User: The target is the ascorbate-specific PTS system EIIA component from Thermoprotei.

Target sequence: MACSYNEIWKAVEERIKVVEVVSDWKEAVILAGKLLQRDNCIEESYIEGMIKTCQELGPYIAIAPGLAIPHARPEEGAQKTCFSILVVRKGVNFGSHNDPVYIVVAFSSPDKKSHLKFLQVLAELFANKGEQIVNSLREAKNTYEALSILRELL

Starting minibinder: ESLIERIYRRVYRRLRGRLTPSQRKQFQKFMRHLVRYFEDLADDDDFDEEIADEIEKVFEIFLRIIISQ

Predicted structure:
């Protein structure tokens, strides 16, 4: 594996947020993106890119039960290699067969090769532990609990 | 047909028999997005066989996520 789960933990530790509810999927994507933007990982244009990608995928946006991975192209505004996780405790509908979505994972990388590598690591994480991660994180009441859960699972 | 499309077809043919009709539709839509996304990488001067192998792994992993549903 190109990256360890510890590298994922380090990349996300500062950029995880738990909210009770969001108004719609666009708010969920924006909140996940703002965690990246806060740390200068992306420009605002990257958030717009993630929204466009979600709109293009339509009902197929959530690839696995409870999980969405909005992404955009690095040239749309990626500045640093970063991950963020938004937990929506009540879930949010993306219009997918896999709704409700409880976990929204966003990532950025300015290098196209690194971007691909992180997508691979993220995909492997959810292939191996995705159901466990979604089921555990959706019960977190705050960021502290979510970090504790991730620390135990990773 | 692009290199990325050939990689996609190779993975899909290998595993499509394990998908329901609904999962095939989900896979095709999502993976077509990724094919377009990766075609820009294929136009980069730094594209090589290592990057092609990583792309194949990504297609395979996402397919297995869909199958495991």
């Amino acid at each position: 594996m190109a990256c360890s789960y510890n590298e994922i933990w380090k990349a996300v530790e500062e950029r995880i947020k738990v909210v009770e509810v969001v108004s719609d999927w666009k708010e969920a994507v924006i909140l996940a993106g703002k965690l990246l933007q806060r740390d200068n990982c992306i420009e605002e244009s990257y958030i717009e890119g993630m929204i466009k990608t979600c709109q293009e995928l339509g009902p197929y946006i959530a690839i696995a039960p409870g999980l969405a991975i909005p992404h955009a192209r690095p040239e749309e505004g990626a500045q640093k290699t970063c991950f963020s996780i938004l937990v929506v405790r009540k879930g949010v509908n993306f219009g997918s067969h896999n709704d409700p979505v409880y976990i929204v994972v966003a990532f950025s990388s300015p290098d196209k090769k690194s971007h691909l590598k992180f997508l691979q690591v993220l995909a492997e994480l959810f292939a191996n532990k995705g159901e466990q991660i979604v089921n555990s994180l959706r019960e977190a009441k705050n960021t502290y609990e979510a970090l504790s859960i991730l620390r135990e699972l990773l | 047909e692009s290199l990325i499309e050939r990689i996609y077809r190779r993975v899909y043919r290998r595993l499509r028999g394990r998908l329901t009709p609904s999962q095939r539709k989900q896979f095709q839509k999502f993976m077509r997005h990724l094919v377009r996304y990766f075609e820009d990488l294929a136009d980069d001067d730094d594209f090589d066989e290592e990057i092609a192998d990583e792309i194949e792994k990504v297609f395979e992993i996402f397919l297995r996520i869909i199958i495991s549903q």

Expert: Every structure and outcome here is a computed view of the interface, with no laboratory measurement behind it.

User: The first mutant changes the binder's lysine 29 to histidine. In helix 2, the lysine rests against the target's Tyr60. What happens?

Expert: The prediction is essentially unchanged, so the starting design remains the parent. His29 keeps the Tyr60 contact, touches the target's Leu57 and hydrogen-bonds to its backbone, without apparent benefit.

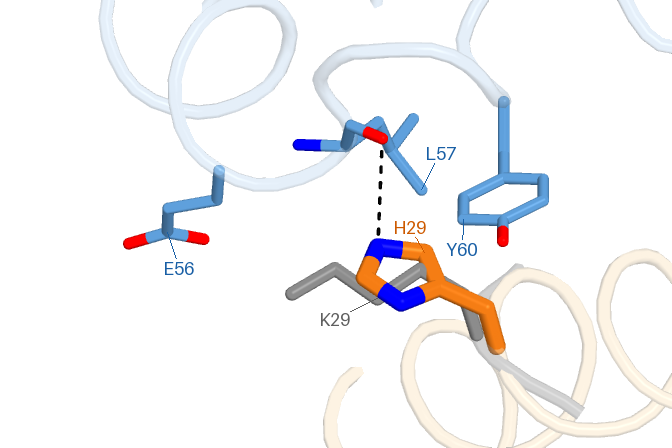
Lysine 29 to histidine near target Glu56, Leu57 and Tyr60, with the old side chain gray, the new one orange and target residues blue. Each close-up shows one of several predicted models, with close polar atoms joined by dashes; the description keeps to bonds found in a majority of the models.

User: What about glutamate 54 to arginine, in helix 3? The glutamate touches the target's Leu116 and hydrogen-bonds to Gln120.

Expert: This change is computed to be favorable, and the mutant becomes the parent. Arg54 preserves both interactions and also reaches the target's Lys117. Since both are positively charged, the likely benefit is that arginine's long chain covers more surface while its tip still bonds to Gln120.

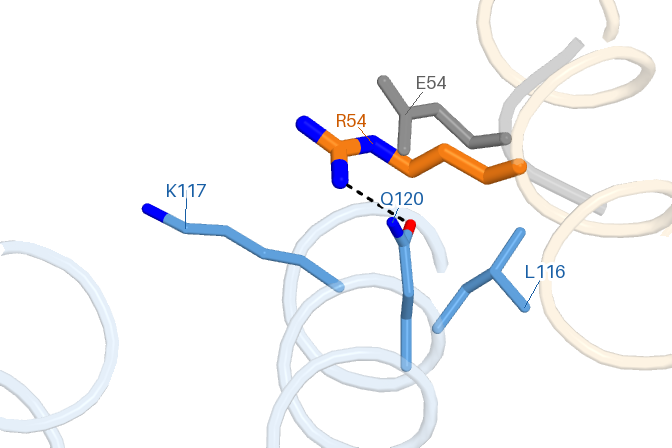
Glutamate 54 to arginine, with target Leu116, Lys117 and Gln120.

User: Tyr37, in helix 2, lies against the target's His71, Arg73 and His115, with a hydrogen bond to His115. How does tyrosine 37 to aspartate fare?

Expert: It scores level with the parent and is not kept. Asp37 only grazes His71 and Arg73. New contacts elsewhere, including a hydrogen bond from the binder's Gln26 to the target's His97, may offset the missing ring.

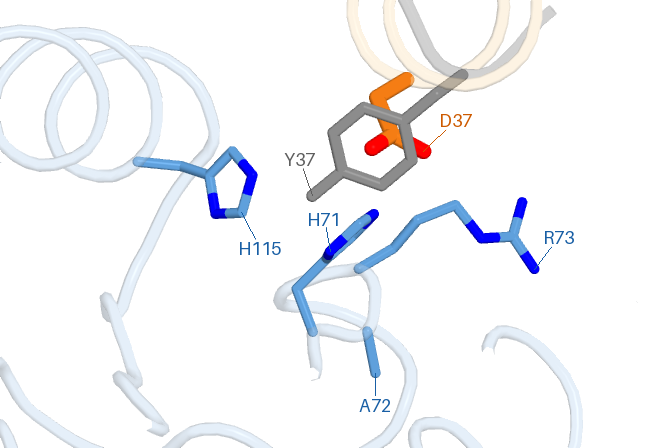
Tyrosine 37 to aspartate, with target His71, Ala72, Arg73 and His115.

User: Take aspartate 46 to alanine together with arginine 54 to valine. Asp46, in a binder loop, just brushes the target's Lys113, while Arg54 meets Leu116, Lys117 and Gln120.

Expert: The pair comes out behind in the prediction, so the parent stays. Ala46 makes no lasting contact. Val54 touches the same residues as arginine but cannot hydrogen-bond to Gln120. Losing that bond or the loop's negative charge could be responsible.

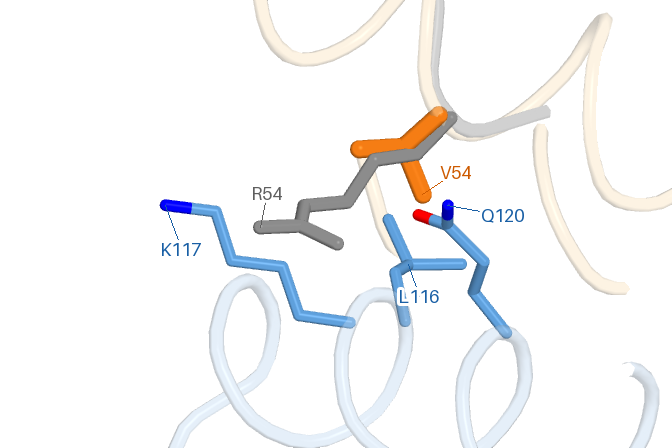
Arginine 54 to valine, with target Leu116, Lys117 and Gln120.

User: And leucine 34 to alanine? This helix 2 leucine has no consistent contact with the target.

Expert: The computed effect is neutral, and the change is dropped. Ala34 only skims the target's Leu57, which suggests that this parent depends little on bulk there.

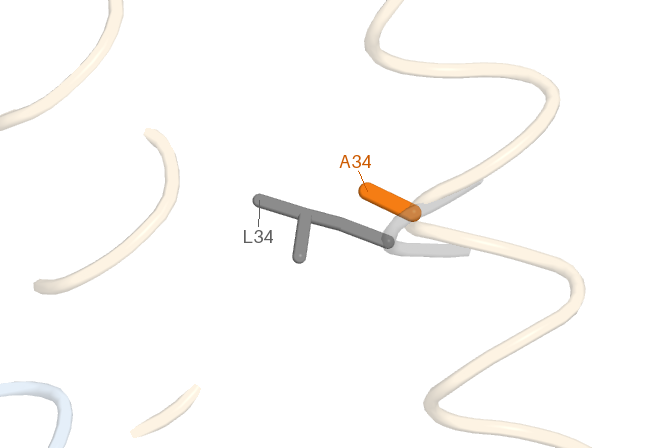
Leucine 34 to alanine, with no target residue close enough to be drawn.

User: Phe30, also in helix 2, sits against the target's Leu57, Tyr60 and Ile63. What does phenylalanine 30 to glutamine do?

Expert: It is expected to help, giving a new parent. Gln30 makes only a glancing contact with Tyr60. Elsewhere, the binder's Leu41 gains contact with the target's His115 and Leu116, and its Asp46 forms a salt bridge with Lys112. Removing the ring may let the binder settle differently, although the local contacts do not explain the gain.

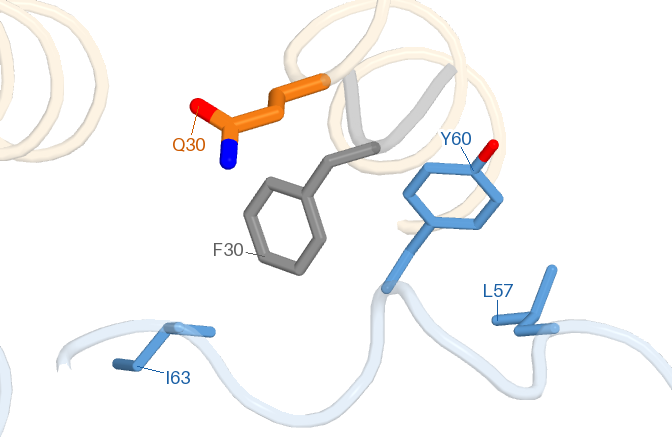
Phenylalanine 30 to glutamine, with target Leu57, Tyr60 and Ile63.

User: Consider aspartate 43 to glycine plus arginine 54 to glutamine. Asp43, in helix 2, has no regular target contact, and Arg54 still spans Leu116, Lys117 and Gln120.

Expert: This mutant scores below the parent and is set aside. Gly43 lightly touches the target's Lys112, Gln54 keeps only Leu116, and the salt bridge from the binder's Asp46 disappears. Arginine's reach and hydrogen bond may be missed, but glycine could also loosen the helix, so the cause is unresolved.

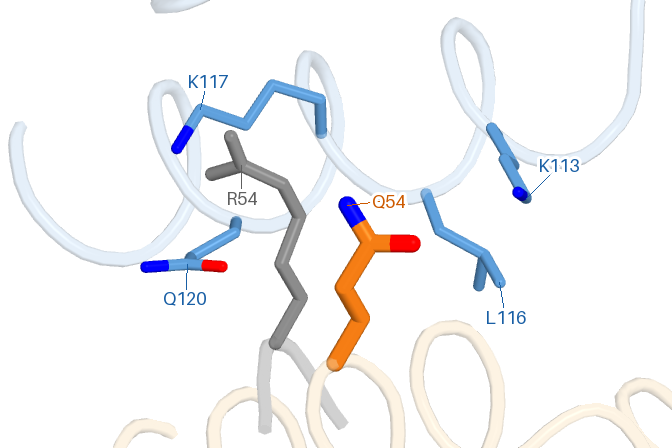
Arginine 54 to glutamine, with target Lys113, Leu116, Lys117 and Gln120.

User: How about leucine 41 to glutamine? The leucine, late in helix 2, nestles against the target's Lys112, His115 and Leu116.

Expert: It is computed to be strongly unfavorable, so Leu41 stays. Gln41 hydrogen-bonds to His115 and, through its backbone, to Lys112, but loses Leu116. The site probably needs a nonpolar side chain, and the new bonds seem a poor exchange for hydrophobic packing.

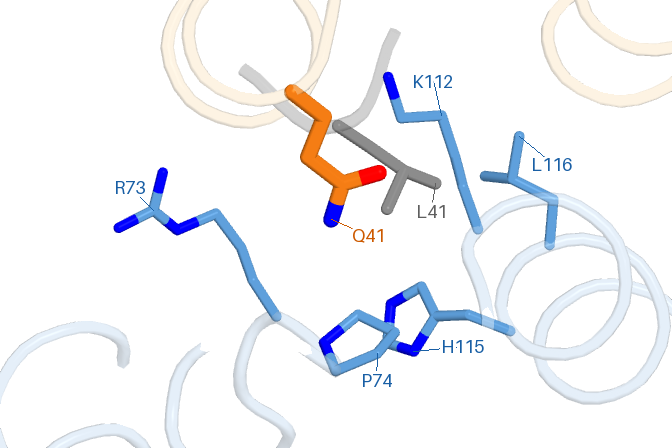
Leucine 41 to glutamine, with target Arg73, Pro74, Lys112, His115 and Leu116.

User: In this parent, His33 of helix 2 leans on the target's Tyr60. What comes of histidine 33 to glycine?

Expert: The mutant comes out ahead in the prediction and takes over as parent. Gly33 hardly meets Leu57 and Tyr60, but the binder's Leu34 and Tyr37 now touch Tyr60, and Gln30 hydrogen-bonds to its backbone. Removing the side chain plausibly lets these neighbors approach, outweighing glycine's usual cost in a helix.

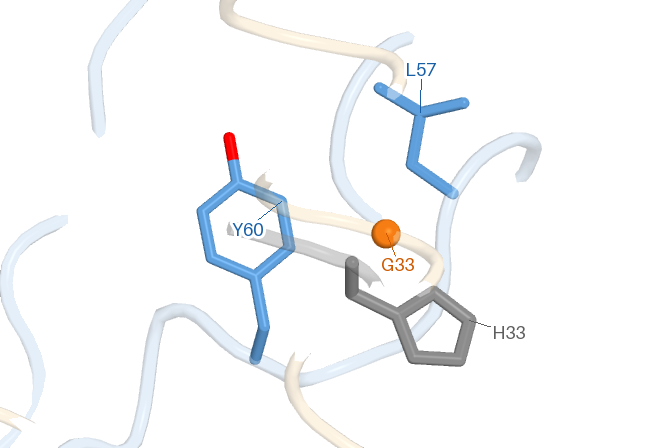
Histidine 33 to glycine, with target Leu57 and Tyr60.

User: What about isoleucine 55 to leucine, where helix 3 touches the target's Leu116?

Expert: That is expected to hurt, and the parent keeps isoleucine. Leu55 still touches Leu116, so the contacts offer no clear explanation. The different branching may fit less well.

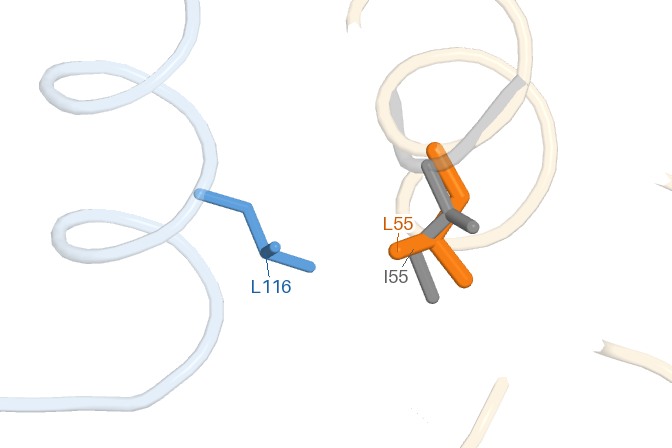
Isoleucine 55 to leucine, with target Leu116.

User: Phe38, in helix 2, contacts the target's Leu116 and Leu119. How does phenylalanine 38 to tyrosine compare?

Expert: It scores far below the parent and is discarded. Tyr38 retains both leucines, but the binder's Gln30 loses its bond to Tyr60, and Tyr37 no longer rests against His115. The added hydroxyl is probably hard to accommodate in this nonpolar patch and may displace the helix.

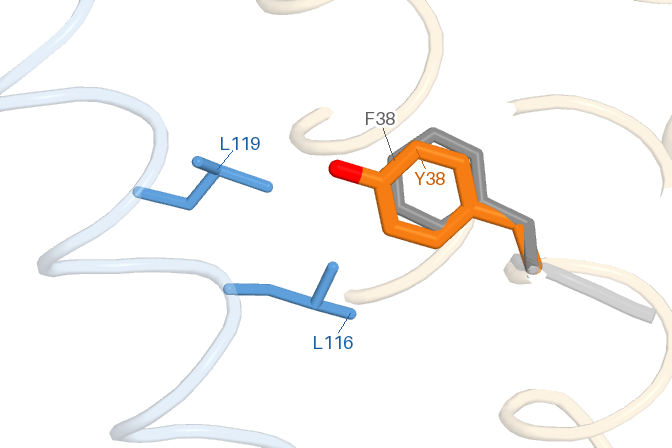
Phenylalanine 38 to tyrosine, with target Leu116 and Leu119.

User: Suppose we combine leucine 41 to alanine with glutamate 50 to glycine. Leu41 now touches the target's Arg73, Lys112, His115 and Leu116, and Glu50, in helix 3, forms a salt bridge with Lys113.

Expert: Together they are computed to be unfavorable, and neither is kept. Ala41 retains only a faint contact with Lys112, while Gly50 has no steady partner. Hydrophobic packing and a charge pair vanish together, so either loss may matter.

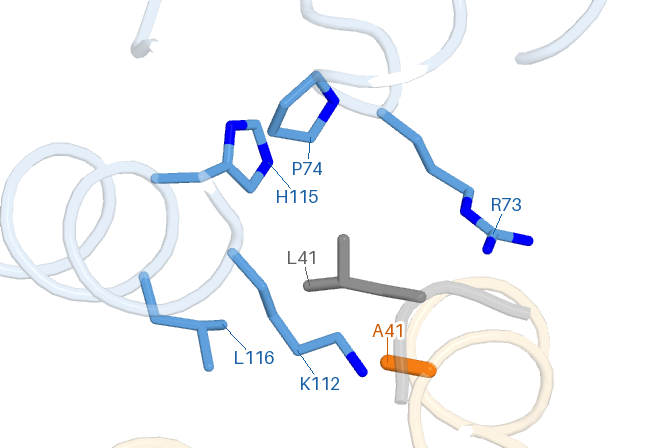
Leucine 41 to alanine, with target Arg73, Pro74, Lys112, His115 and Leu116.

User: And aspartate 48 to asparagine with isoleucine 65 to glutamine? The loop's Asp48 forms a salt bridge with the target's Lys113, and Ile65, in helix 3, meets Ile63, Ala64 and Ala127.

Expert: The prediction puts this mutant behind, leaving the parent in place. Uncharged Asn48 loses the salt bridge, and polar Gln65 keeps only Ala127 among its nonpolar partners. Both are plausible costs that this mutant cannot separate.

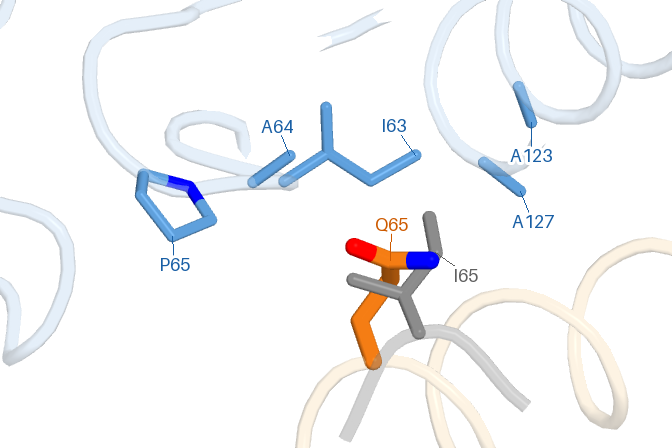
Isoleucine 65 to glutamine, with target Ile63, Ala64, Pro65, Ala123 and Ala127.

User: What of glutamine 26 to arginine alongside valine 58 to isoleucine? Gln26, in helix 2, hydrogen-bonds to the target's His97, and Val58, in helix 3, touches Leu119 and Gln120.

Expert: This pair scores above the parent and replaces it. Arg26 stays against His97, bonding through its own backbone, and Ile58 adds Leu116. The binder's Phe27 also reaches His97, and its Asp44 forms a salt bridge with Lys112. The larger isoleucine may fill the leucine patch better, but neither change can be credited alone.

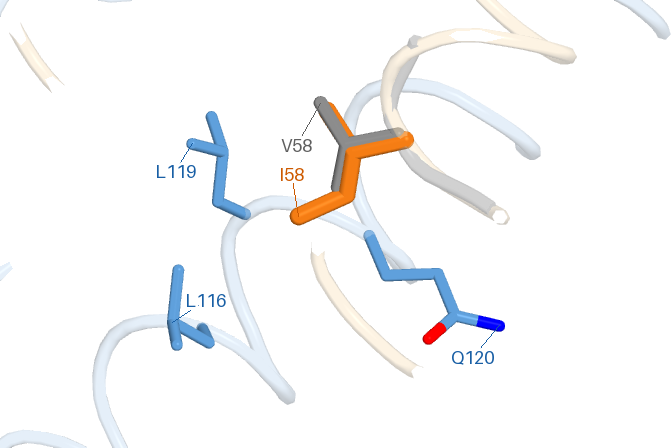
Valine 58 to isoleucine, with target Leu116, Leu119 and Gln120.

User: Ile61, in helix 3, lies against the target's Ala123 and Glu124. What happens with isoleucine 61 to serine?

Expert: The predicted result is about even, so the parent stands. Ser61 keeps both contacts, and the binder's Arg64 gains a hydrogen bond to the target's Asn128. A large hydrophobic side chain seems optional here.

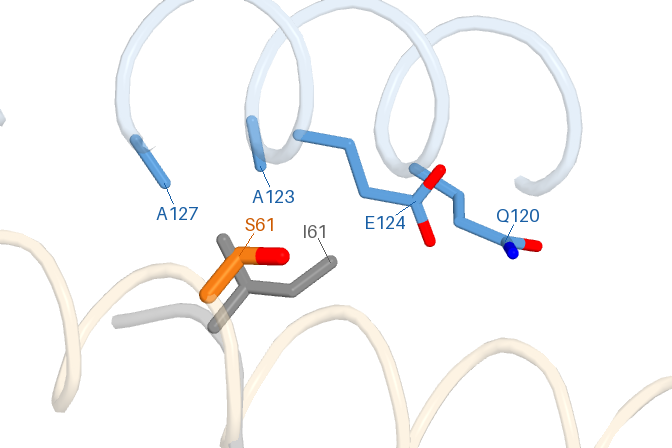
Isoleucine 61 to serine, with target Gln120, Ala123, Glu124 and Ala127.

User: How does isoleucine 67 to leucine do? This helix 3 residue makes no sustained target contact.

Expert: It is expected to make little difference and is not adopted. Leu67 also stays clear of the target, which probably explains the tolerance, although some contacts shift elsewhere.

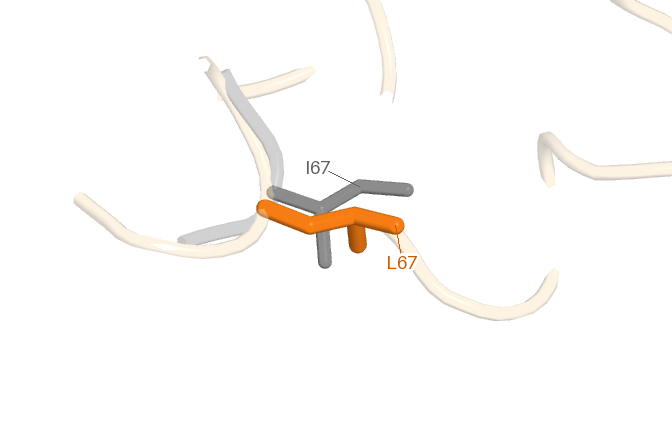
Isoleucine 67 to leucine, with no target residue close enough to be drawn.

User: Which design is best overall?

Expert: It is the parent carrying glutamine 26 to arginine, phenylalanine 30 to glutamine, histidine 33 to glycine, glutamate 54 to arginine and valine 58 to isoleucine. It scores far above the start, with a confidently predicted interface.

Final sequence: ESLIERIYRRVYRRLRGRLTPSQRKRFQKQMRGLVRYFEDLADDDDFDEEIADRIEKIFEIFLRIIISQ

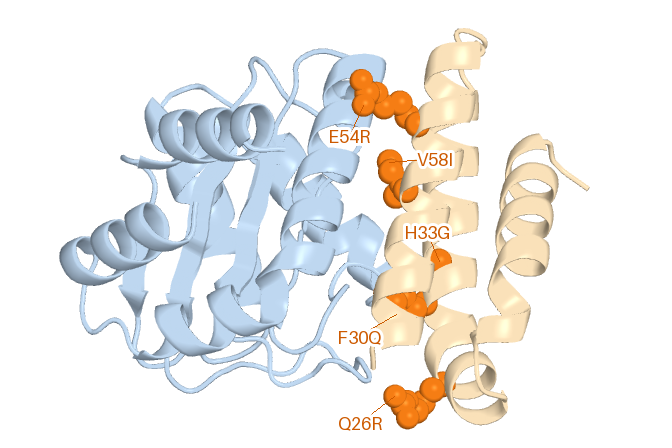
The final complex, with the target pale blue, the binder pale orange and side chains that differ from the start as orange spheres.

User: What does this target want from a binder?

Expert: The predictions favor closely fitted nonpolar side chains around the target's Leu116 and Leu119, supplied by the binder's Phe38, Leu41, Ile55 and Ile58. The clearest things to avoid are tyrosine at 38 and glutamine at 41, and even leucine at 55 is disfavored. Beside this patch, they favor arginine at 54, which reaches the target's Lys117 while bonding to Gln120.

Near the target's Tyr60, less bulk is preferred, with glutamine at binder position 30 and glycine at 33. The binder's Tyr37 makes broad contact in the final model, although an earlier parent tolerates its replacement.

Acidic binder residues at 44, 46, 48 and 50 complement the target's Lys112 and Lys113, and Ile65 covers the nonpolar patch around Ile63 and Ala127. The predictions lean toward keeping these, and Arg26 beside the target's His97, though the evidence comes from modelled contacts and paired changes. Binder positions 61 and 67 appear more forgiving.